The target was ribosylnicotinamide kinase from Bacteroidota. Its binding site combined several helices with neighbouring loops and presented both hydrophobic and charged side chains to a minibinder of 67 residues.

Target sequence: MEKIPEQSEFDGLRIVLYGPESTGKSTLANQLAAHYQEPQVSEFARVYLQEKMDRTGTVCSFGDIVPIAIGQRESENKAATQAGRLLFCDTDILETYVYSTIYFNRAPQELVRSLKASSYDLYLLMDIDTKWTPDDLRDRPQERKSIFKKFQQTLEEFKQPYKIITELGHQRFLNAIAAIDDLLL

Starting binder sequence: GLTEEQRALLRAFFPELSTFRNFALAFLLRQIDSKDDSEEGRANRADAERFLERLFDALRAKRAARQ

Co-folded model of the target and the binder:
């Protein structure tokens, strides 16, 4: 049975960039990591799914959920060894859980077990009040709101501390800094 | 299942697909392959088929624009 590794010991704070696609999570993670001179953890799912597509020509299946979570946690643990006071996670295994429940109507028990044993200091929930733009792969603004609510509800289900990060551009970055600085006091 | 053309389109544009869209695609393919013949099951398959047609039409357009 494959097991998701426990979180490594880490004296600092784990900050997660979390929320629906196209909300600027990776951009903000990069800005915060640069500002605080701390490491960030990239989204592992993208690397995993690209390798699977290259090897097999297939998309995600339910059997990929635990391997994705393992890789994400391994990346997180590795980055924690390089971090001082802060670690910026561009997604985490809770986001993997959200996708599993939305698209497979279930989640692996190992993922649920790991989530209940996990500790994160603050989730930055990316607001969807950014300008919606039509595109051929994302054409329903109401669906975007529904997905956002699922992300928020999942944080509440697992009793994770979070703040909704509003605004756009530089102001969003300043809002995230304010939230993190409050936590550091 | 996906046709050979559809698989080729996915491989060509896979780096541009987000994690969200990969999961969404997996969901849609499961609906297409579902054996649920209830009214709800048939509606879900029809919705999935329409969405996939739009997706692959969009990818064909992207391929044409690159040429």
């Amino acid at each position: 049975m494959e097991k998701i590794p426990e979180q490594s010991e880490f004296d600092g704070l784990r900050i997660v960039l979390y929320g629906p696609e196209s909300t600027g999570k990776s951009t903000l993670a990069n800005q915060l990591a640069a500002h605080y001179q701390e490491p960030q953890v990239s989204e592992f799912a993208r690397v995993y799914l690209q390798e699977k597509m290259d090897r097999t020509g297939t998309v995600c299946s339910f059997g990929d959920i635990v391997p994705i979570a393992i890789g994400q946690r391994e990346s997180e643990n590795k980055a924690a060894t390089q971090a001082g006071r802060l670690l910026f996670c561009d997604t985490d295994i809770l986001e993997t859980y959200v996708y599993s429940t939305i698209y497979f109507n279930r989640a692996p028990q190992e993922l649920v077990r790991s989530l209940k044993a996990s500790s994160y200091d603050l989730y930055l929930l990316m607001d969807i009040d950014t300008k919606w733009t039509p595109d051929d792969l994302r054409d329903r603004p109401q669906e975007r709101k529904s997905i956002f609510k699922k992300f928020q509800q999942t944080l509440e289900e697992f009793k994770q501390p979070y703040k909704i990060i509003t605004e756009l551009g530089h102001q969003r970055f300043l809002n995230a800094i304010a939230a993190i600085d409050d936590l550091l006091l | 299942g996906l046709t050979e053309e559809q698989r080729a389109l996915l491989r060509a544009f896979f780096p541009e697909l987000s994690t969200f869209r990969n999961f969404a695609l997996a969901f849609l393919l499961r609906q297409i392959d579902s054996k649920d013949d209830s009214e709800e099951g048939r509606a879900n398959r029809a919705d999935a088929e329409r969405f996939l047609e739009r997706l692959f039409d969009a990818l064909r357009a992207k391929r044409a624009a690159r040429q």

At the start, the binder's first helix lay against target L49, Q50 and M53. Its second helix met target V59, C60 and an aromatic group formed by Y99, Y103 and F104, while its third ran beside the target loop containing D136 and L137.

All structures and outcomes described here are predictions from a structural model, plausible but untested by experiment. Each step was made on the best design so far, called the incumbent, and compared with it.

Step 1 made the replacement F51->W in the binder's third helix, where the phenylalanine had no consistent contact with the target. The variant scored level with the start and was set aside. Tryptophan reached target R140, but that added packing apparently counted for little.

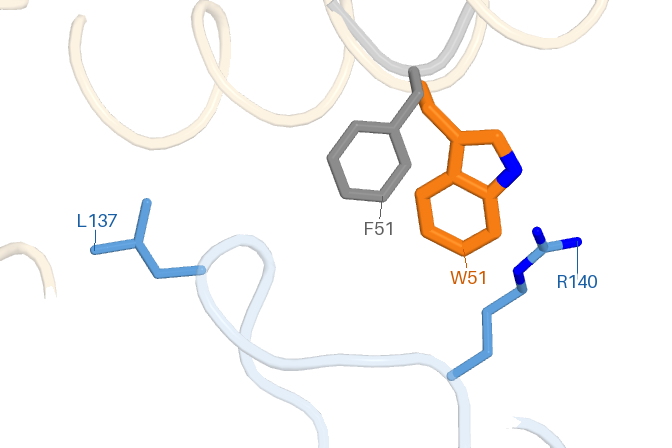
F51->W near target L137 and R140, with the old side chain in gray, the new one in orange and target residues in blue. These views use one predicted model apiece and draw its polar contacts as dashes; the text counts only contacts that most of the models share.

Step 2 gave the same unengaged position a positive charge, F51->R. The modelled interface improved, and this design became the incumbent. Arginine formed a salt bridge with target E143 and a hydrogen bond to the backbone of target L137. Elsewhere, binder R21 paired with target D136 and binder N22 met target V59. A cation may have suited this acidic neighbourhood, although the benefit could also have come from those adjustments.

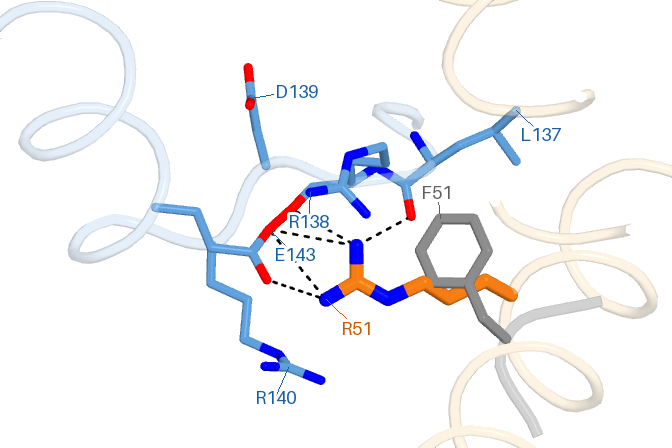
F51->R beside target L137, D139, R140 and E143.

Step 3 tested F27->V in the second helix, where the ring rested on target Y103. This variant was predicted to bind worse, so F27 stayed. Valine still touched Y103, but binder R30 lost its hydrogen bond to that residue's backbone and its packing against target F104. A short, beta-branched side chain probably supported this part of the helix less well.

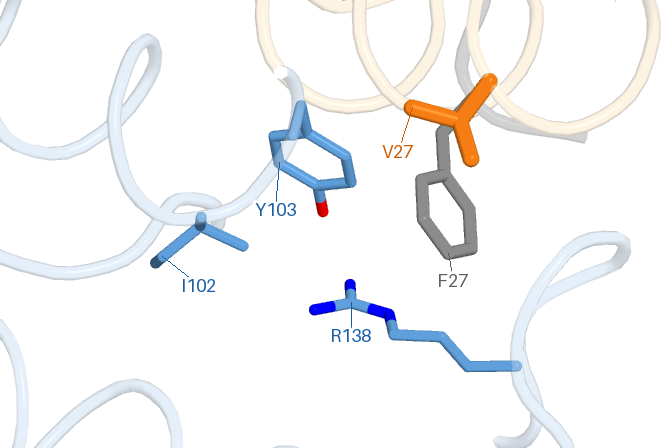
F27->V with target I102 and Y103.

In step 4, R21->M replaced a second-helix arginine that formed a salt bridge with target D136 and lay against target L137. The score hardly moved, and the incumbent stood. Methionine preserved the L137 packing, while the salt bridge disappeared, as did the hydrogen bond from binder R51 to L137. Neither polar interaction seemed essential.

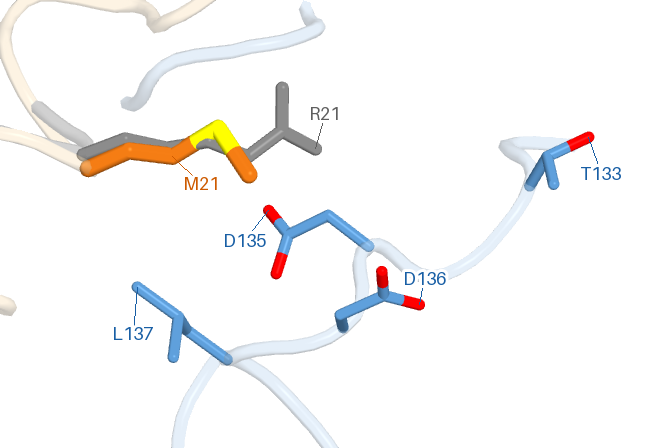
R21->M beside target D135, D136 and L137.

Step 5 turned to the first helix with F14->A, removing a ring that spanned target L49, Q50 and M53. The variant scored above the incumbent and took its place. Alanine touched only M53. Binder F23 gained contact with target L49, and the backbone of binder L17 lost its hydrogen bond to target R46. Perhaps the rigid ring had hindered the seating of the binder, since a side chain can touch a broad surface without fitting it well.

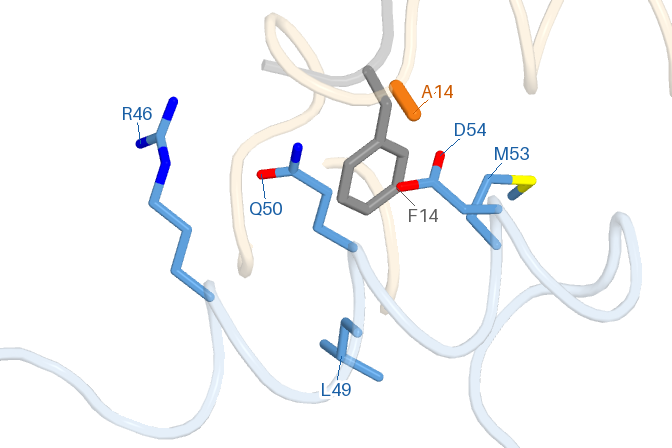
F14->A facing target L49, Q50 and M53.

Step 6 introduced L17->I in the loop between the first two helices, where leucine now had no stable partner on the target. The replacement was expected to enhance affinity and was carried forward. Isoleucine reached target M53. Binder R54 also gained contacts with target D136 and D139, while binder A24 left target Y103. Because leucine and isoleucine are isomers, the likely explanation was shape, with the different branching helping the loop settle against the methionine.

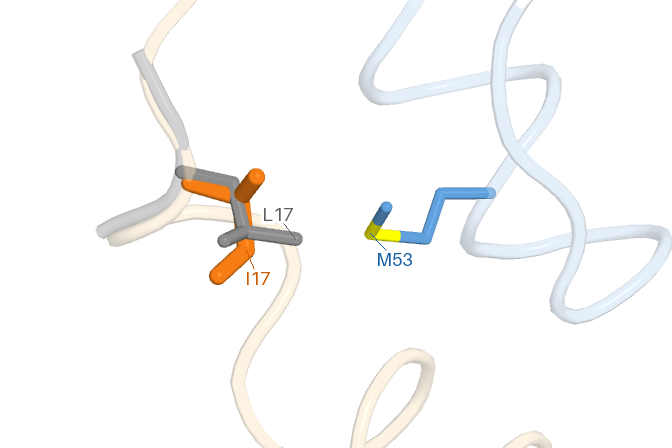
L17->I next to target M53.

Step 7 combined T19->V and F20->Q in the second helix with L55->F in the third. The threonine had hydrogen-bonded to target E43 and the R46 backbone and touched Y99. The phenylalanine had contacted target E21, Y103 and R138, and the leucine target D136 and L137. The combination was superior by the score, and all three replacements entered the incumbent.

Valine nestled among target E43, A45, R46 and Y99. Glutamine lay against target E21, Y99 and Y103, hydrogen-bonding to Y103 and the E21 backbone. Binder F55 kept the leucine's partners, while binder A24 regained target Y103 and binder L25 reached target L137. Both packing and new hydrogen bonds may have contributed, but no single replacement could be credited.

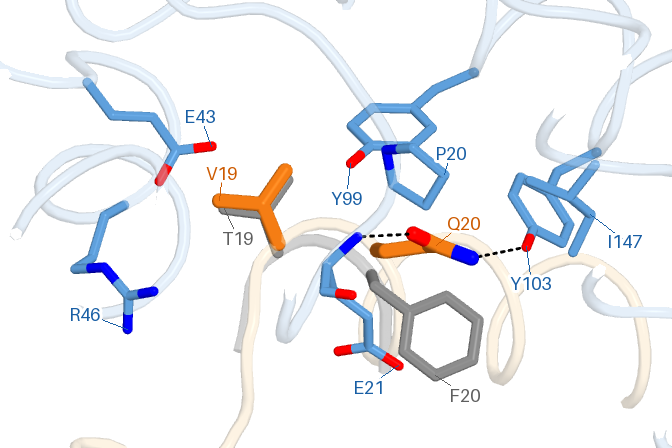
F20->Q and T19->V among target E21, E43, R46, Y99 and Y103.

Step 8 tried S18->H at a loop serine that hydrogen-bonded to target E21. Predicted binding was essentially unchanged, and serine remained. Histidine instead packed against and hydrogen-bonded to target R46, while the backbone of binder V19 and Q20 bonded to E21. One polar arrangement seemed to substitute for another.

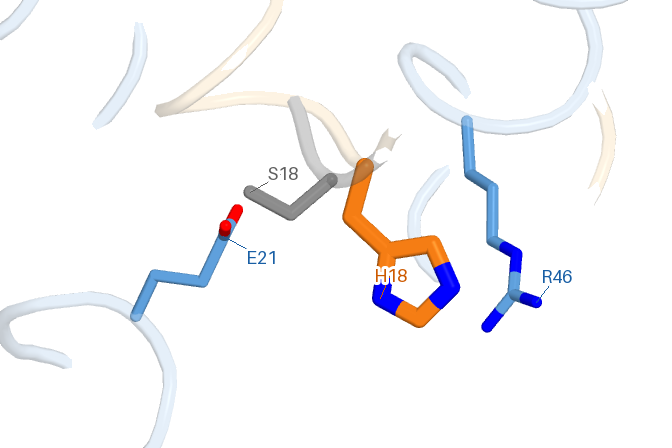
S18->H with target E21 and R46.

Step 9 enlarged the first-helix alanine that touched target M53, through A14->L. The two designs scored alike, so alanine was retained. Leucine contacted target Q50 as well as M53, but binder P15 lost Q50, and the contacts of binder R7 and R11 shifted. Read alongside step 5, this suggested that the position tolerated aliphatic bulk more readily than an aromatic ring.

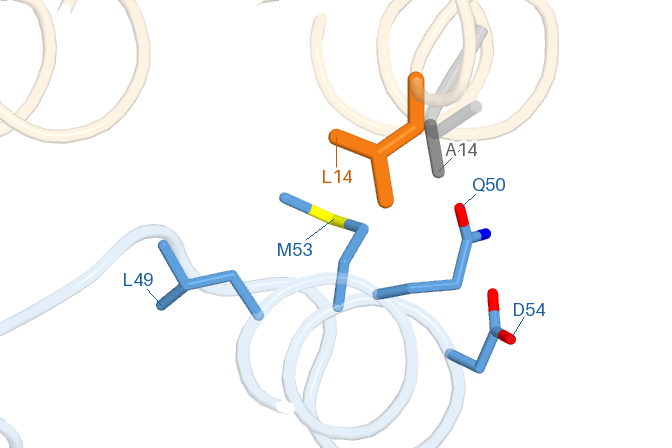
A14->L facing target Q50 and M53.

Step 10 altered the second helix with L25->D, F27->E and R30->V. The leucine had contacted target V59 and L137, the phenylalanine target Y103, and the arginine target F104 and the Y103 backbone. The modelled interface deteriorated sharply, and the set was discarded.

Aspartate kept only V59, glutamate still touched Y103, and valine made no lasting contact. Losses spread further, including the hydrogen bond from binder Q20 to target Y103. Carboxylates are costly to remove from water, so placing them against hydrophobic surfaces was a plausible cause, as was losing the arginine's hydrogen bond. Their shares could not be separated.

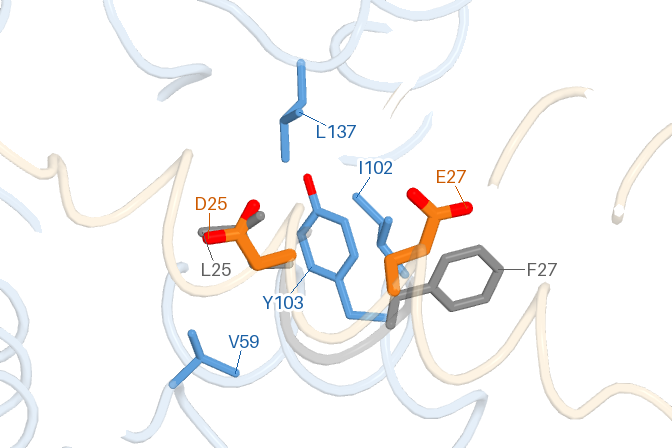
L25->D and F27->E near target V59, Y103 and L137.

Step 11 changed each helix, with R11->K, F27->Y and A58->R. The arginine had hydrogen-bonded to the backbone of target D54 and touched G57, the phenylalanine had rested on target Y103, and the alanine had no regular partner. No clear change in affinity was expected, and none of the three was adopted. Lysine lay along target D54, T56 and G57 without the hydrogen bond, tyrosine kept Y103, and the new arginine reached target D136. The effects were probably small or offsetting.

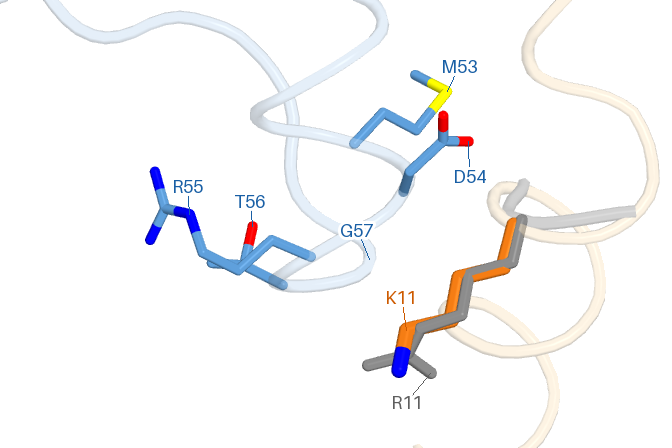
R11->K alongside target D54, T56 and G57.

Step 12 examined the ring against target Y103 on its own, using F27->M. The variant was comparable by the score, leaving F27 in place. Methionine maintained the contact, and binder R30 kept its interactions. Since valine had fared worse, reach and nonpolar bulk appeared to matter more here than aromaticity.

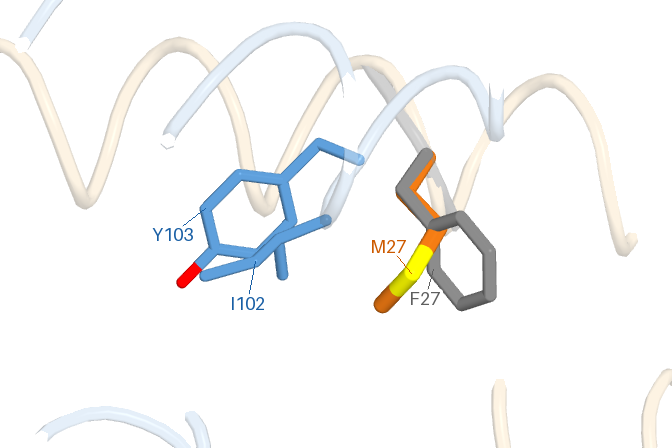
F27->M with target I102 and Y103.

In step 13, Q20->T shortened the residue that touched target Y99 and hydrogen-bonded to target Y103 and the E21 backbone. The design was predicted to bind about as well, and glutamine stayed. Threonine bonded to E21 through both backbone and side chain but gave up the tyrosines, and binder A24 also lost Y103. The new bonding may have compensated for the lost reach.

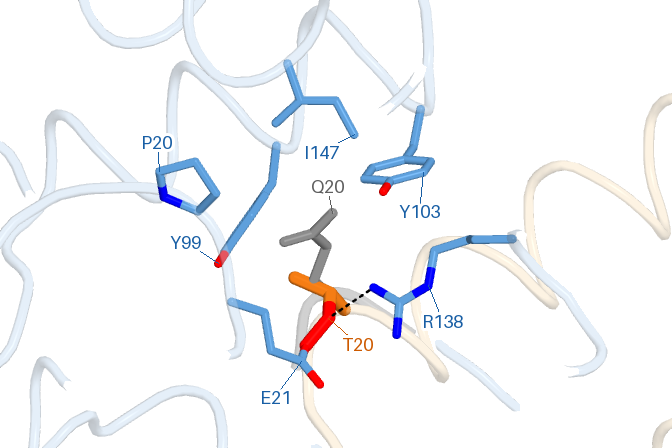
Q20->T near target E21, Y99 and Y103.

Step 14 applied R51->G to the third-helix arginine paired with target E143. The modelled interface held steady, and the incumbent was kept. Glycine only grazed target D136 and L137, while binder A58 came against D136. The salt bridge thus appeared dispensable in this background. The contacts did not explain why arginine had helped in step 2 yet could now be removed.

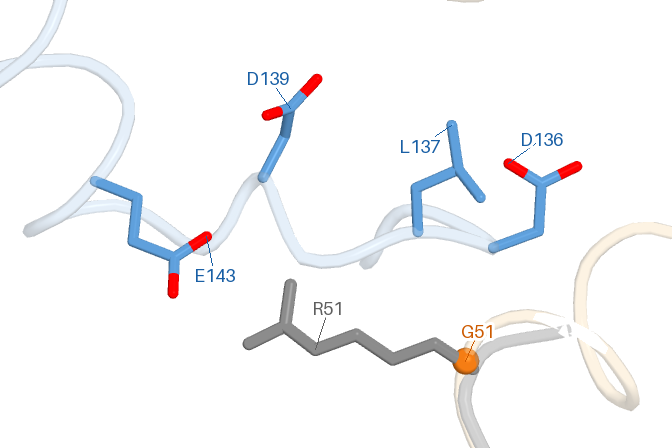
R51->G beside target D136, L137 and E143.

Step 15 joined L10->F in the first helix to R21->K and N22->T in the second. The leucine had touched target M53, and the arginine had paired with target D136. The asparagine had contacted target L49 and V59 and hydrogen-bonded to the C60 backbone. The variant scored on a par with the incumbent and was not taken up.

Phenylalanine stayed on M53, lysine touched target L137 and formed a salt bridge with target E21, and threonine kept the packing without the hydrogen bond. Nearby contacts rearranged, with binder R11 gaining a salt bridge to target D54. Gains and losses may have cancelled.

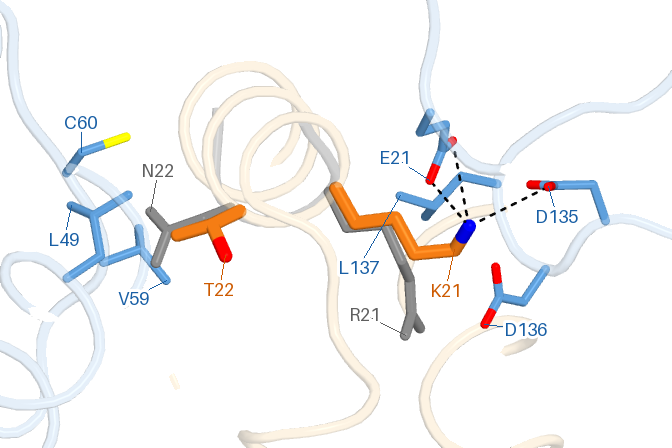
R21->K and N22->T among target E21, L49, V59, C60, D136 and L137.

The best design of the series was therefore that of step 7, carrying F14->A, L17->I, T19->V, F20->Q, F51->R and L55->F. It scored far above the start, and its interface was predicted with confidence.

Final binder sequence: GLTEEQRALLRAFAPEISVQRNFALAFLLRQIDSKDDSEEGRANRADAERRLERFFDALRAKRAARQ

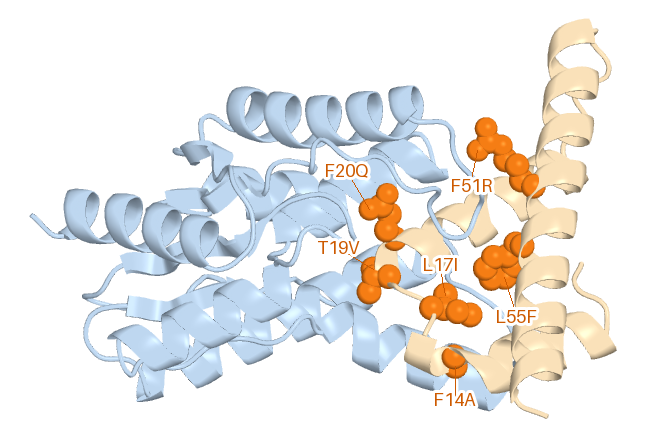
The whole final complex, with the target in pale blue, the binder in pale orange and side chains that differ from the start as orange spheres.

For this target, the predictions favored an interface centred on the binder's second helix. Binder F23, which was never varied, sat among target L49, C60, I65, Y99, Y103 and F104. Around it, the preferred designs had leucine at binder position 25, a large and mostly nonpolar side chain at 27, and an arginine at 30 that reached the backbone of target Y103. Valine at 19, a hydrogen-bonding residue at 20 and phenylalanine at 55 were favored as a group.

Facing target M53, the predictions preferred alanine or leucine at binder position 14 and isoleucine at 17. Binder positions 18 and 21 were permissive, and arginine at 51 helped early but was later dispensable. The choices to avoid were phenylalanine at 14, valine at 27 and, above all, acidic residues at 25 and 27 combined with loss of the arginine at 30.